The starting design was a nanobody modelled against a pilus assembly transmembrane protein from the Rhizobium/Agrobacterium group, possibly just one domain of it.

Target: MTPSFSAKMPRPNAPETIDLEFAVENALAIAEDIDGPDVFVTADGPKIVLSGWLATEEEIDRAGKIAATICGIARVDNQIVRG

Starting nanobody: QVQLQESGGGLVQPGGSLRLSCAASGSIQSSSVFGWYRQAPGKQREPVAISLNPDETDYAEPVKGRFTISRDNAQNKVYLQMNSLKPEDTAVYYCWLFDRETGRLSWGQGTQVTVSS

A model of the two together, with the target as the first chain:
């Protein structure tokens, strides 16, 4: 399955559940040490779930740390797999 | 929820500089996450720069070394200094702010930057 790059923007006029996703997605897309097109960010209630695949464990850990910087480590569920 | 307004855009020649400002209607928390993104006509929006905190900033590859994001919490402003501008930088630039305390995202209506001879 090919991960899709979302062209969809958060809905600024009603961004309650997806505001956190936008912040994390933007941070991961910019991060220079992550080749992030294969990473998906999903808000699940108060948590952020990271899924998809990255080439190295270092990149997976970095993605988790970026998300934790934004929303707190207890709220990050890092399900990214090495691929 | 904070309201944001961008300014400082305009027409500039290649190689020129612009400084974009993003004024907030209320207090900006030091813990807030800031960023800029841009969108050219007919293209997807793309990230430009982010500040996760005062010491941690990052930039999209096309702008690295040319653009600098900064914040002035006392004046409730965020900036994007844009140097060595190229025609491919032509876009509407939007600032955004994520308030970690409220979990709310704010963004402005954009400012046009046009780089042309």
């Amino acid at each position: 399955m090919t991960p899709s790059f979302s062209a969809k923007m958060p809905r600024p006029n009603a961004p309650e559940t997806i505001d956190l996703e936008f912040a994390v997605e933007n941070a991961l897309a910019i991060a220079e040490d992550i080749d992030g097109p294969d990473v998906f960010v999903t808000a699940d209630g108060p948590k952020i779930v990271l899924s998809g695949w990255l080439a190295t464990e270092e990149e997976i850990d970095r993605a988790g740390k970026i998300a934790a910087t934004i929303c707190g480590i207890a709220r990050v569920d890092n399900q990214i797999v090495r691929g | 929820q904070v309201q944001l307004q961008e300014s400082g855009g305009g027409l500039v020649q290649p190689g020129g500089s612009l400084r974009l400002s993003c004024a907030a209607s209320g207090s900006i928390q030091s813990s807030s996450v800031f960023g800029w993104y841009r969108q050219a006509p007919g293209k997807q929006r793309e990230p430009v720069a982010i500040s996760l905190n005062p010491d941690e900033t990052d930039y999209a590859e096309p702008v690295k070394g040319r653009f600098t994001i900064s914040r002035d919490n006392a004046q409730n402003k965020v900036y994007l200094q844009m140097n060595s501008l190229k025609p491919e930088d032509t876009a509407v630039y939007y600032c955004w702010l994520f308030d970690r305390e409220t979990g709310r995202l704010s963004w402005g209506q954009g400012t046009q930057v046009t780089v042309s001879s």

Numbering is sequential along each chain, not by an antibody scheme. The nanobody lay across a largely helical surface. Its framework residues Tyr37, Arg45 and Trp107 met the target around Met9 and Phe22, its CDR2 loop covered target Ala27 and Ile30, and CDR3 lay against target Asp19, Leu20, Ala23 and Ile70. At the edge, binder Glu56 and Lys64 formed salt bridges with target Arg62 and Glu32, respectively. Every structure and every effect on binding here came from a prediction model, with nothing measured. All mutations were in the binder, each mutant being built on the running best.

With Asp58 to Leu and Leu105 to His, binding was expected to increase greatly over the start. Asp58 had hydrogen-bonded to the backbone of target Glu32, but sat near that residue's like charge. Leucine removed the charge and spread over target Ala27, Ile30 and Ala31. His105 kept the backbone hydrogen bond to target Asp19 and added one from its side chain. Either change could have driven the gain, and both were carried forward.

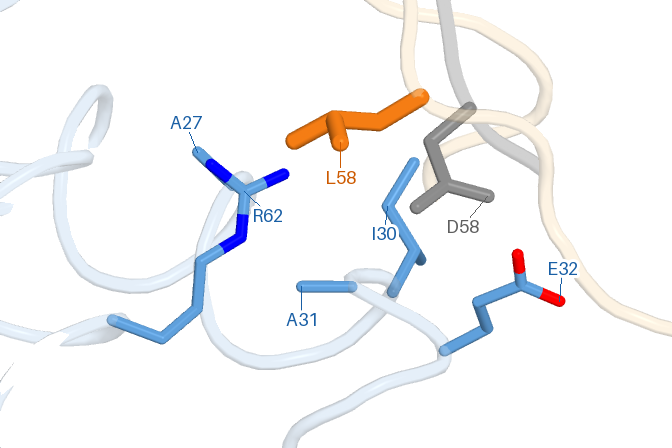
Asp58 to Leu near target Ala27, Ile30, Ala31 and Glu32, with the old side chain gray, the new one orange and target residues blue. Here and below, any dashes link polar atoms that lie close in one sampled model; the description keeps to bonds found in a majority of the models.

Versus the running best, Leu58 to Lys, Tyr59 to Val and Phe98 to Leu were together predicted to bind far worse. No reliable pose emerged, so new contacts could not be read. Lysine would bring a charge to the nonpolar patch at target Ala27 and Ile30, a plausible but unisolated cause.

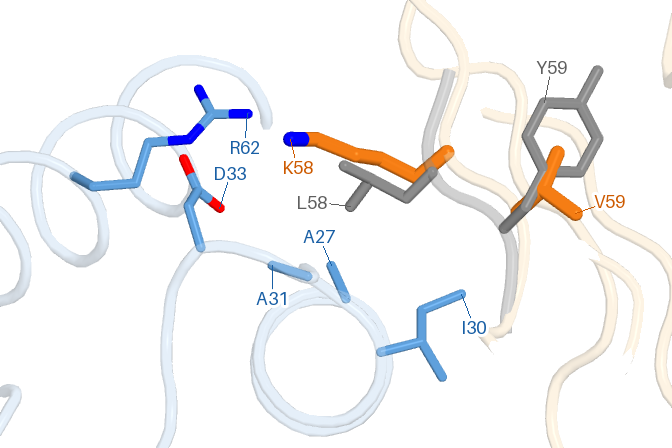
Leu58 to Lys and Tyr59 to Val, laid onto the earlier pose near target Ala27, Ile30 and Ala31.

The mutant with Glu56 to Tyr and Leu58 to Val was predicted to lose much of its affinity. It too could not be placed with confidence. Tyrosine could not keep the salt bridge to target Arg62, and valine has less reach than leucine, but their effects could not be separated.

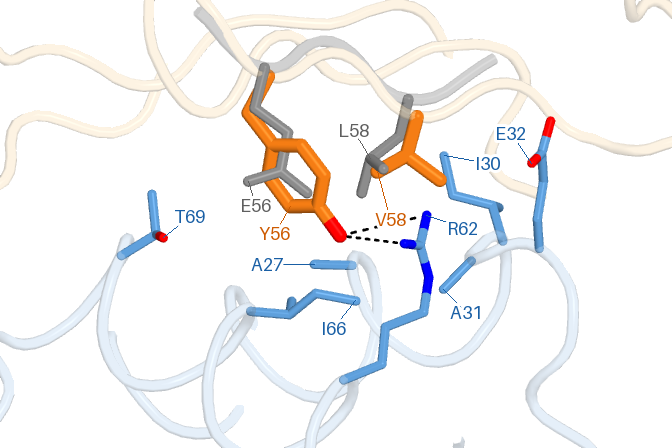
Glu56 to Tyr and Leu58 to Val near target Ile30, Arg62 and Ile66.

Once Arg104 to Ile was considered, expected binding decreased sharply. Arginine had lain against target Pro15 and Glu16 and formed a salt bridge with Asp19, whereas isoleucine reached only Pro15. Binder Trp96 and Phe98 also lost some packing. This acidic stretch of helix probably suited a long, positive side chain better than a short, branched one.

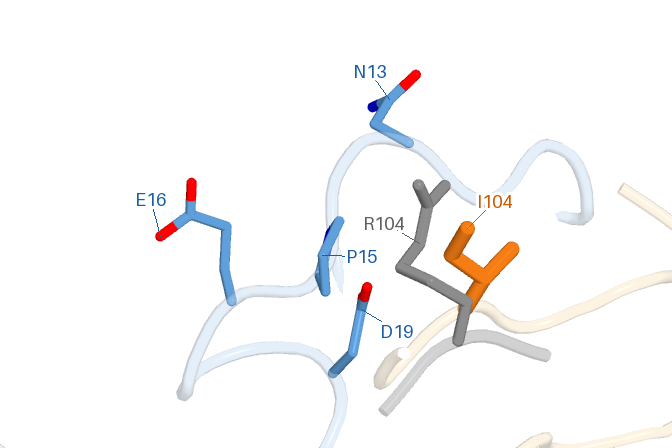
Arg104 to Ile beside target Pro15, Glu16 and Asp19.

Tyr59 to Pro with His105 to Phe bound far worse in the model. Position 59 only grazed target Ile30 either way, though proline may have strained the backbone. Phe105 packed against target Ile18, Asp19, Leu20 and Ala23 but lost the hydrogen bonds to Asp19. The pose shifted, and binder Leu58 left target Ala31.

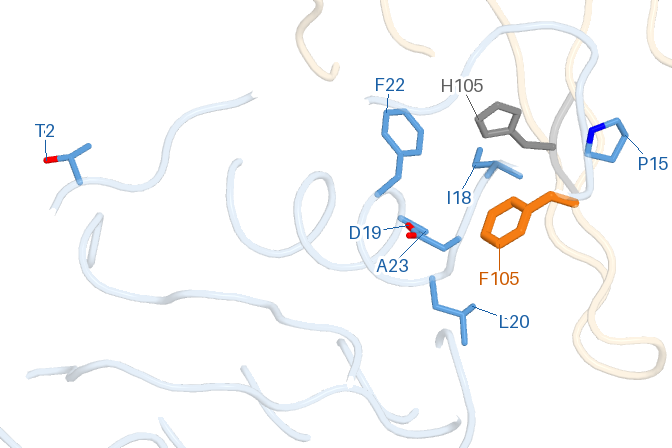
His105 to Phe among target Ile18, Asp19, Leu20, Phe22 and Ala23.

The Phe98 to Leu mutant was predicted to gain affinity. Phenylalanine had touched target Asp19, Leu20, Ala23 and Ile70, while leucine met only Leu20, and binder Arg104 lost its salt bridge. The contacts did not explain the gain, though a smaller side chain may have fitted more easily. Leu98 joined the running best, which suggested that the earlier failure containing it arose from its companions.

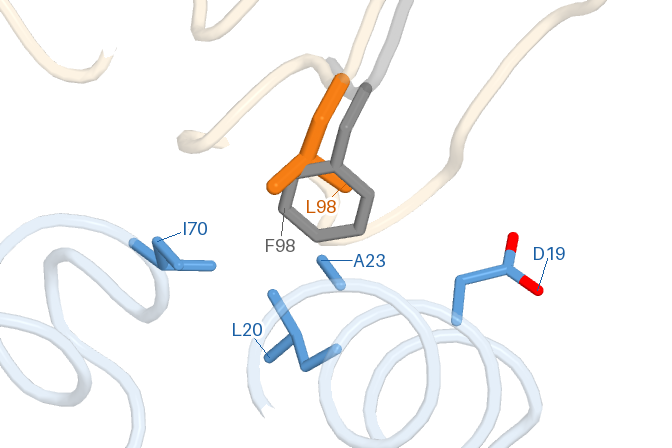
Phe98 to Leu near target Asp19, Leu20, Ala23 and Ile70.

With Ile50 to Leu, Gly103 to Arg and His105 to Lys, binding was expected to fall steeply. The model found no convincing pose. Two long, charged side chains may have crowded CDR3 against the helix around target Asp19 and Leu20, but no single mutation could be blamed.

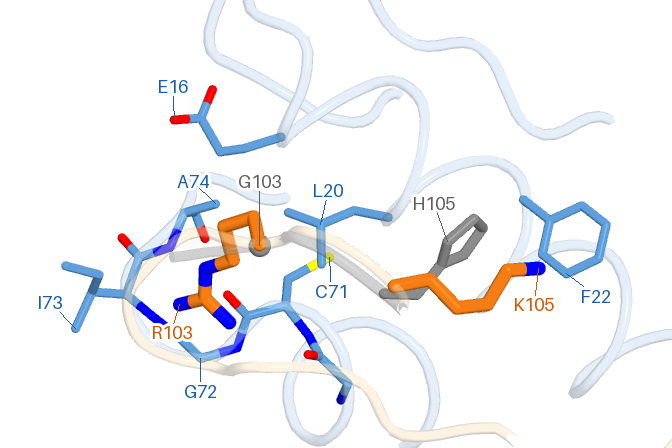
Gly103 to Arg and His105 to Lys, laid onto the earlier pose near target Glu16, Leu20 and Phe22.

Versus the running best, Ile50 to Leu, Glu56 to His and Arg100 to Ser were predicted to bind about equally well. Leu50 held target Ala27 and Ile30 but lost Asn26. His56 gave up the salt bridge to target Arg62, and Ser100 lost contact with target Thr69 and Ile70. These contacts seemed dispensable, although the return of binder Arg104's salt bridge may have compensated. The mutations were not kept.

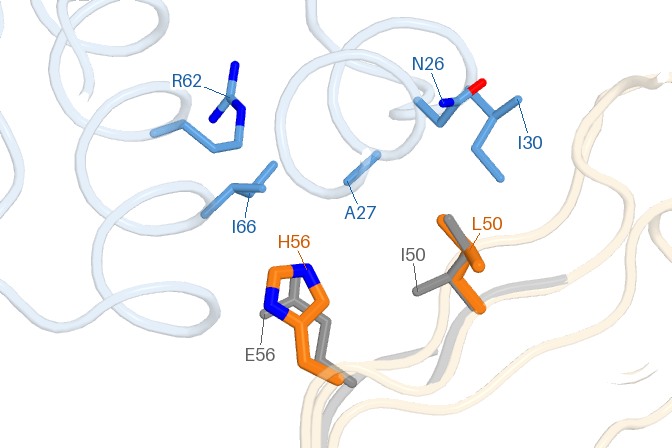
Ile50 to Leu and Glu56 to His near target Asn26, Ala27, Ile30 and Arg62.

The His105 to Arg mutant was predicted to lose a great deal of affinity. Arginine kept the backbone hydrogen bond and the packing on target Asp19 and Phe22, and replaced histidine's side-chain hydrogen bond with a salt bridge. Binder Tyr37 lost target Asn26, but the contacts offered little other explanation. Perhaps the site favored histidine's compact shape over complementary charge.

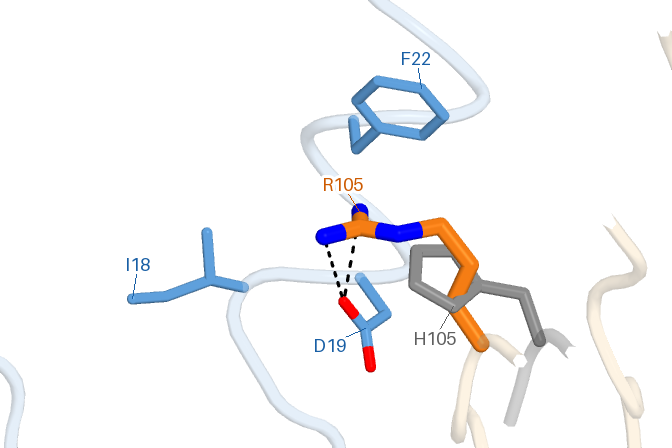
His105 to Arg beside target Ile18, Asp19 and Phe22.

When Leu52 to Gln was paired with Leu58 to Val, expected binding dropped heavily. No pose was dependable. Leu52 had rested on target Ile66 and Ile70, nonpolar partners ill suited to a glutamine amide, though valine's share of the loss was unknown.

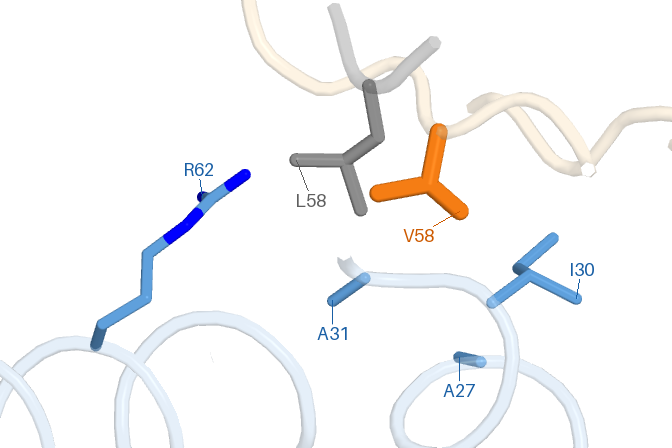
Leu58 to Val near target Ala27, Ile30 and Ala31.

Leu58 to Val, Arg100 to Ser and Gly103 to Leu bound about as well as the running best in the model. Valine kept leucine's contacts with target Ala27, Ile30 and Ala31, Ser100 again made no lasting contact, and Leu103 settled on target Leu20. Valine was thus tolerable here, hinting that its earlier failures owed something to Tyr56 and Gln52. The running best stood.

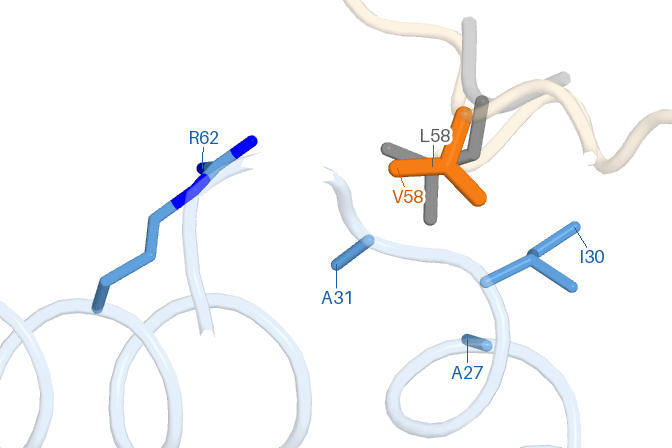
Leu58 to Val with target Ala27, Ile30, Ala31 and Arg62.

The mutant with Ile50 to Leu and Leu98 to Tyr was predicted to lose affinity substantially. Leu50 again lost target Asn26. Tyr98 reached target Ile70 as well as Leu20, but binder His105 lost its backbone hydrogen bond to target Asp19. Since Leu50 had been tolerated once, the bulky ring was the likelier cause, consistent with leucine's advantage over phenylalanine.

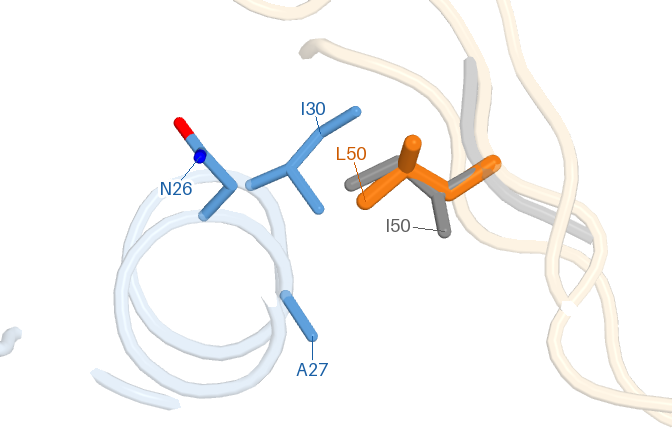
Ile50 to Leu near target Asn26, Ala27 and Ile30, with the old binder laid onto the new pose.

With Phe34 to Val, Tyr59 to His and Gly103 to Ser, binding was expected to increase. Position 34 made no steady contact before or after, and position 59 still only brushed target Ile30. Ser103 packed against target Glu16 and Leu20, which glycine had scarcely reached. Binder Arg104 gained packing on target Pro15 and Asp19, and binder Val33 on target Ile70. Serine offered the most direct explanation, but indirect effects of the others remained possible. All three entered the running best.

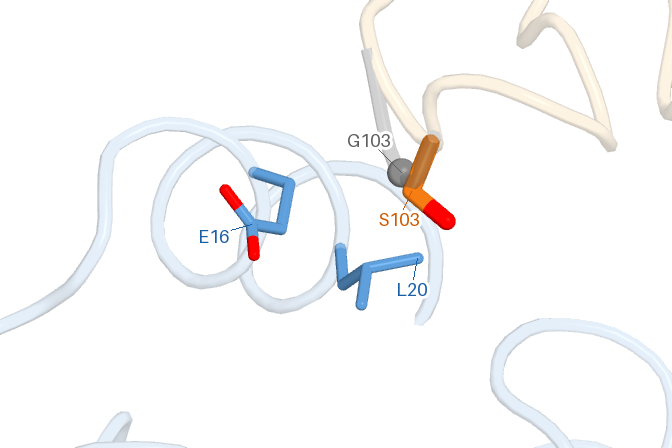
Gly103 to Ser beside target Glu16 and Leu20.

Versus the running best, Ile50 to Gln with Leu58 to Arg was predicted to bind far worse. The model could not settle on a pose. Both mutations put polar groups over target Ala27 and Ile30, probably spoiling the hydrophobic packing there.

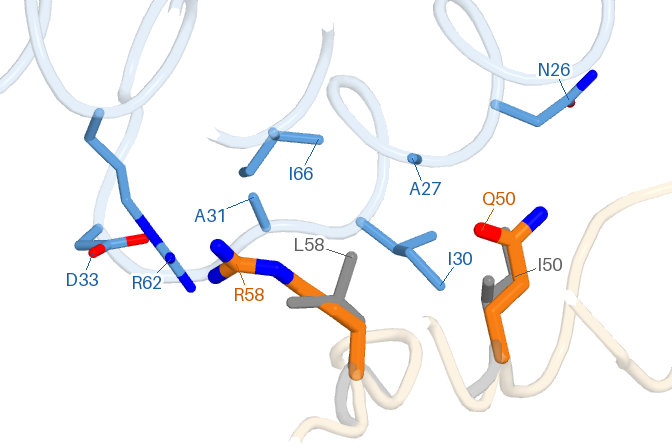
Ile50 to Gln and Leu58 to Arg, laid onto the earlier pose near target Asn26, Ala27, Ile30 and Ala31.

The mutant with Ser103 to Tyr, Arg104 to Met and His105 to Ile was predicted to lose much affinity. Tyr103 extended to target Cys71 and Arg75, and Ile105 kept histidine's contacts, but Met104 lost target Asp19 and the salt bridge. This echoed the loss with Ile104, although the cause was not isolated.

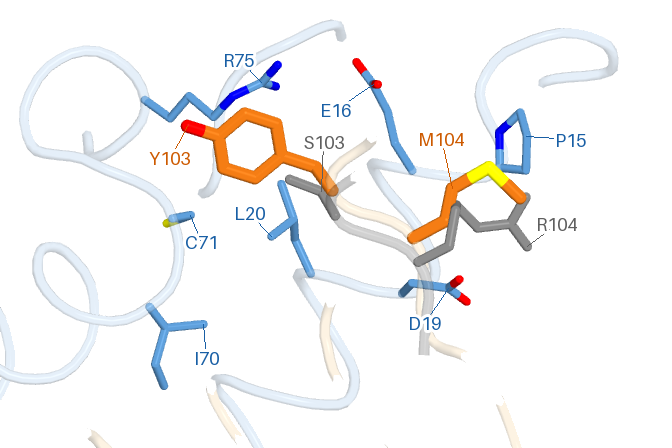
Ser103 to Tyr and Arg104 to Met near target Glu16, Asp19, Leu20, Cys71 and Arg75.

Once Val33 to Thr, Ser103 to Gly and His105 to Ile were considered, expected binding decreased. Thr33 hardly touched target Ile70, and Gly103 gave up the packing on target Glu16 and Leu20. Ile105 again preserved its contacts, while binder Arg104 lost packing on target Pro15 and Asp19. Several small losses may have added up.

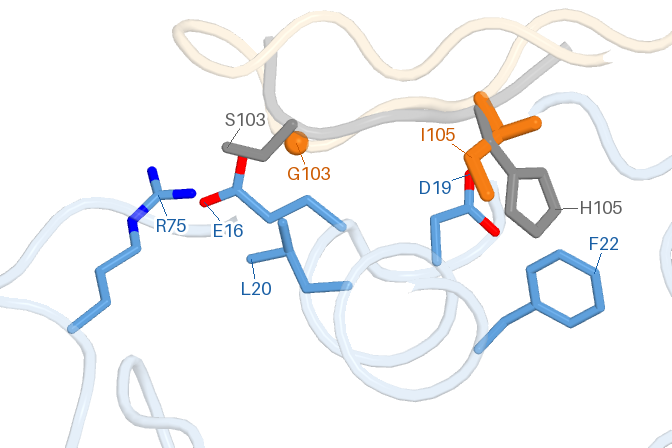
Ser103 to Gly and His105 to Ile near target Glu16, Asp19, Leu20 and Phe22, with the old binder laid onto the new pose.

Leu52 to Thr, Arg100 to His and Arg104 to Tyr bound far worse in the model. Thr52 traded target Ile66 for Thr69, and His100 met target Cys71. Tyr104 left target Pro15, Glu16 and Asp19 for Ala14, and binder His105 lost its backbone hydrogen bond and its contact with target Phe22. A loosened hold on the Asp19 helix was a likely contributor.

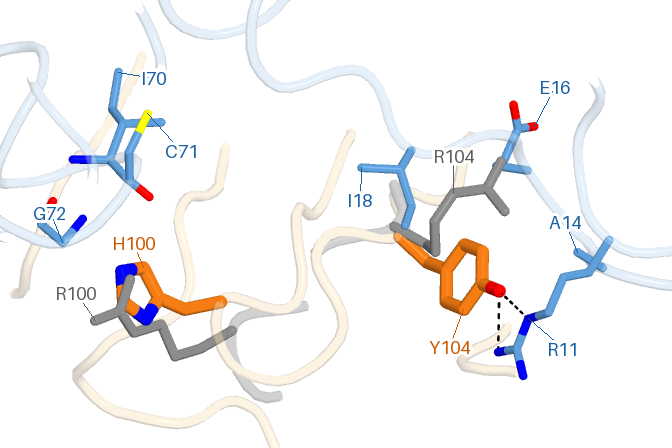
Arg100 to His and Arg104 to Tyr near target Ala14, Glu16 and Cys71, with the old binder laid onto the new pose.

The mutant with Gln29 to Ser and Arg100 to Gln was predicted to keep roughly the affinity of the running best. Position 29 stayed clear of the target. Gln100 hydrogen-bonded to the backbone of target Thr69 and Ile70, which arginine had by then only skimmed. Such edge bonds may merely replace bonds to water, and neither mutation was kept.

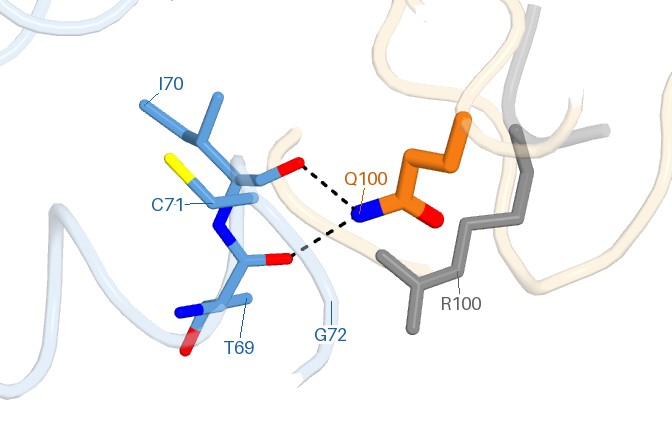
Arg100 to Gln beside target Thr69, Ile70, Cys71 and Gly72.

The overall best carried Phe34 to Val, Asp58 to Leu, Tyr59 to His, Phe98 to Leu, Gly103 to Ser and Leu105 to His. It had a confidently modelled interface and was predicted to bind far better than the start.

Final nanobody: QVQLQESGGGLVQPGGSLRLSCAASGSIQSSSVVGWYRQAPGKQREPVAISLNPDETLHAEPVKGRFTISRDNAQNKVYLQMNSLKPEDTAVYYCWLLDRETSRHSWGQGTQVTVSS

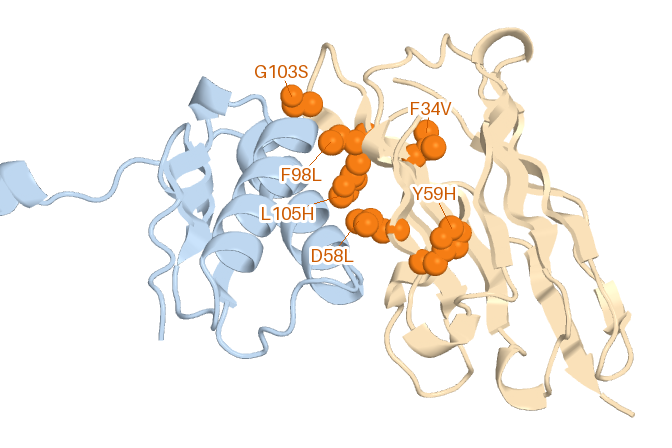
The final complex, with the target pale blue, the binder pale orange and side chains that differ from the start as orange spheres.

For this target, the predictions favored aliphatic side chains over its nonpolar patches: binder Ile50 and Leu58 on target Ala27 and Ile30, and binder Val33 and Leu52 on target Ile70. Binder Tyr37, Trp96 and Trp107, never varied, covered target Phe22. Along the helix around target Asp19 and Leu20, they favored leucine over an aromatic ring at binder position 98, serine at 103, a long, positive arginine at 104 and a compact histidine at 105. Binder position 100 appeared permissive, and the salt bridge from Glu56 was not always needed. The changes to avoid, several seen only in combination, were polar or charged groups at binder positions 50, 52 and 58, uncharged replacements for Arg104, and long or hydrophobic replacements for His105, even where they added contacts.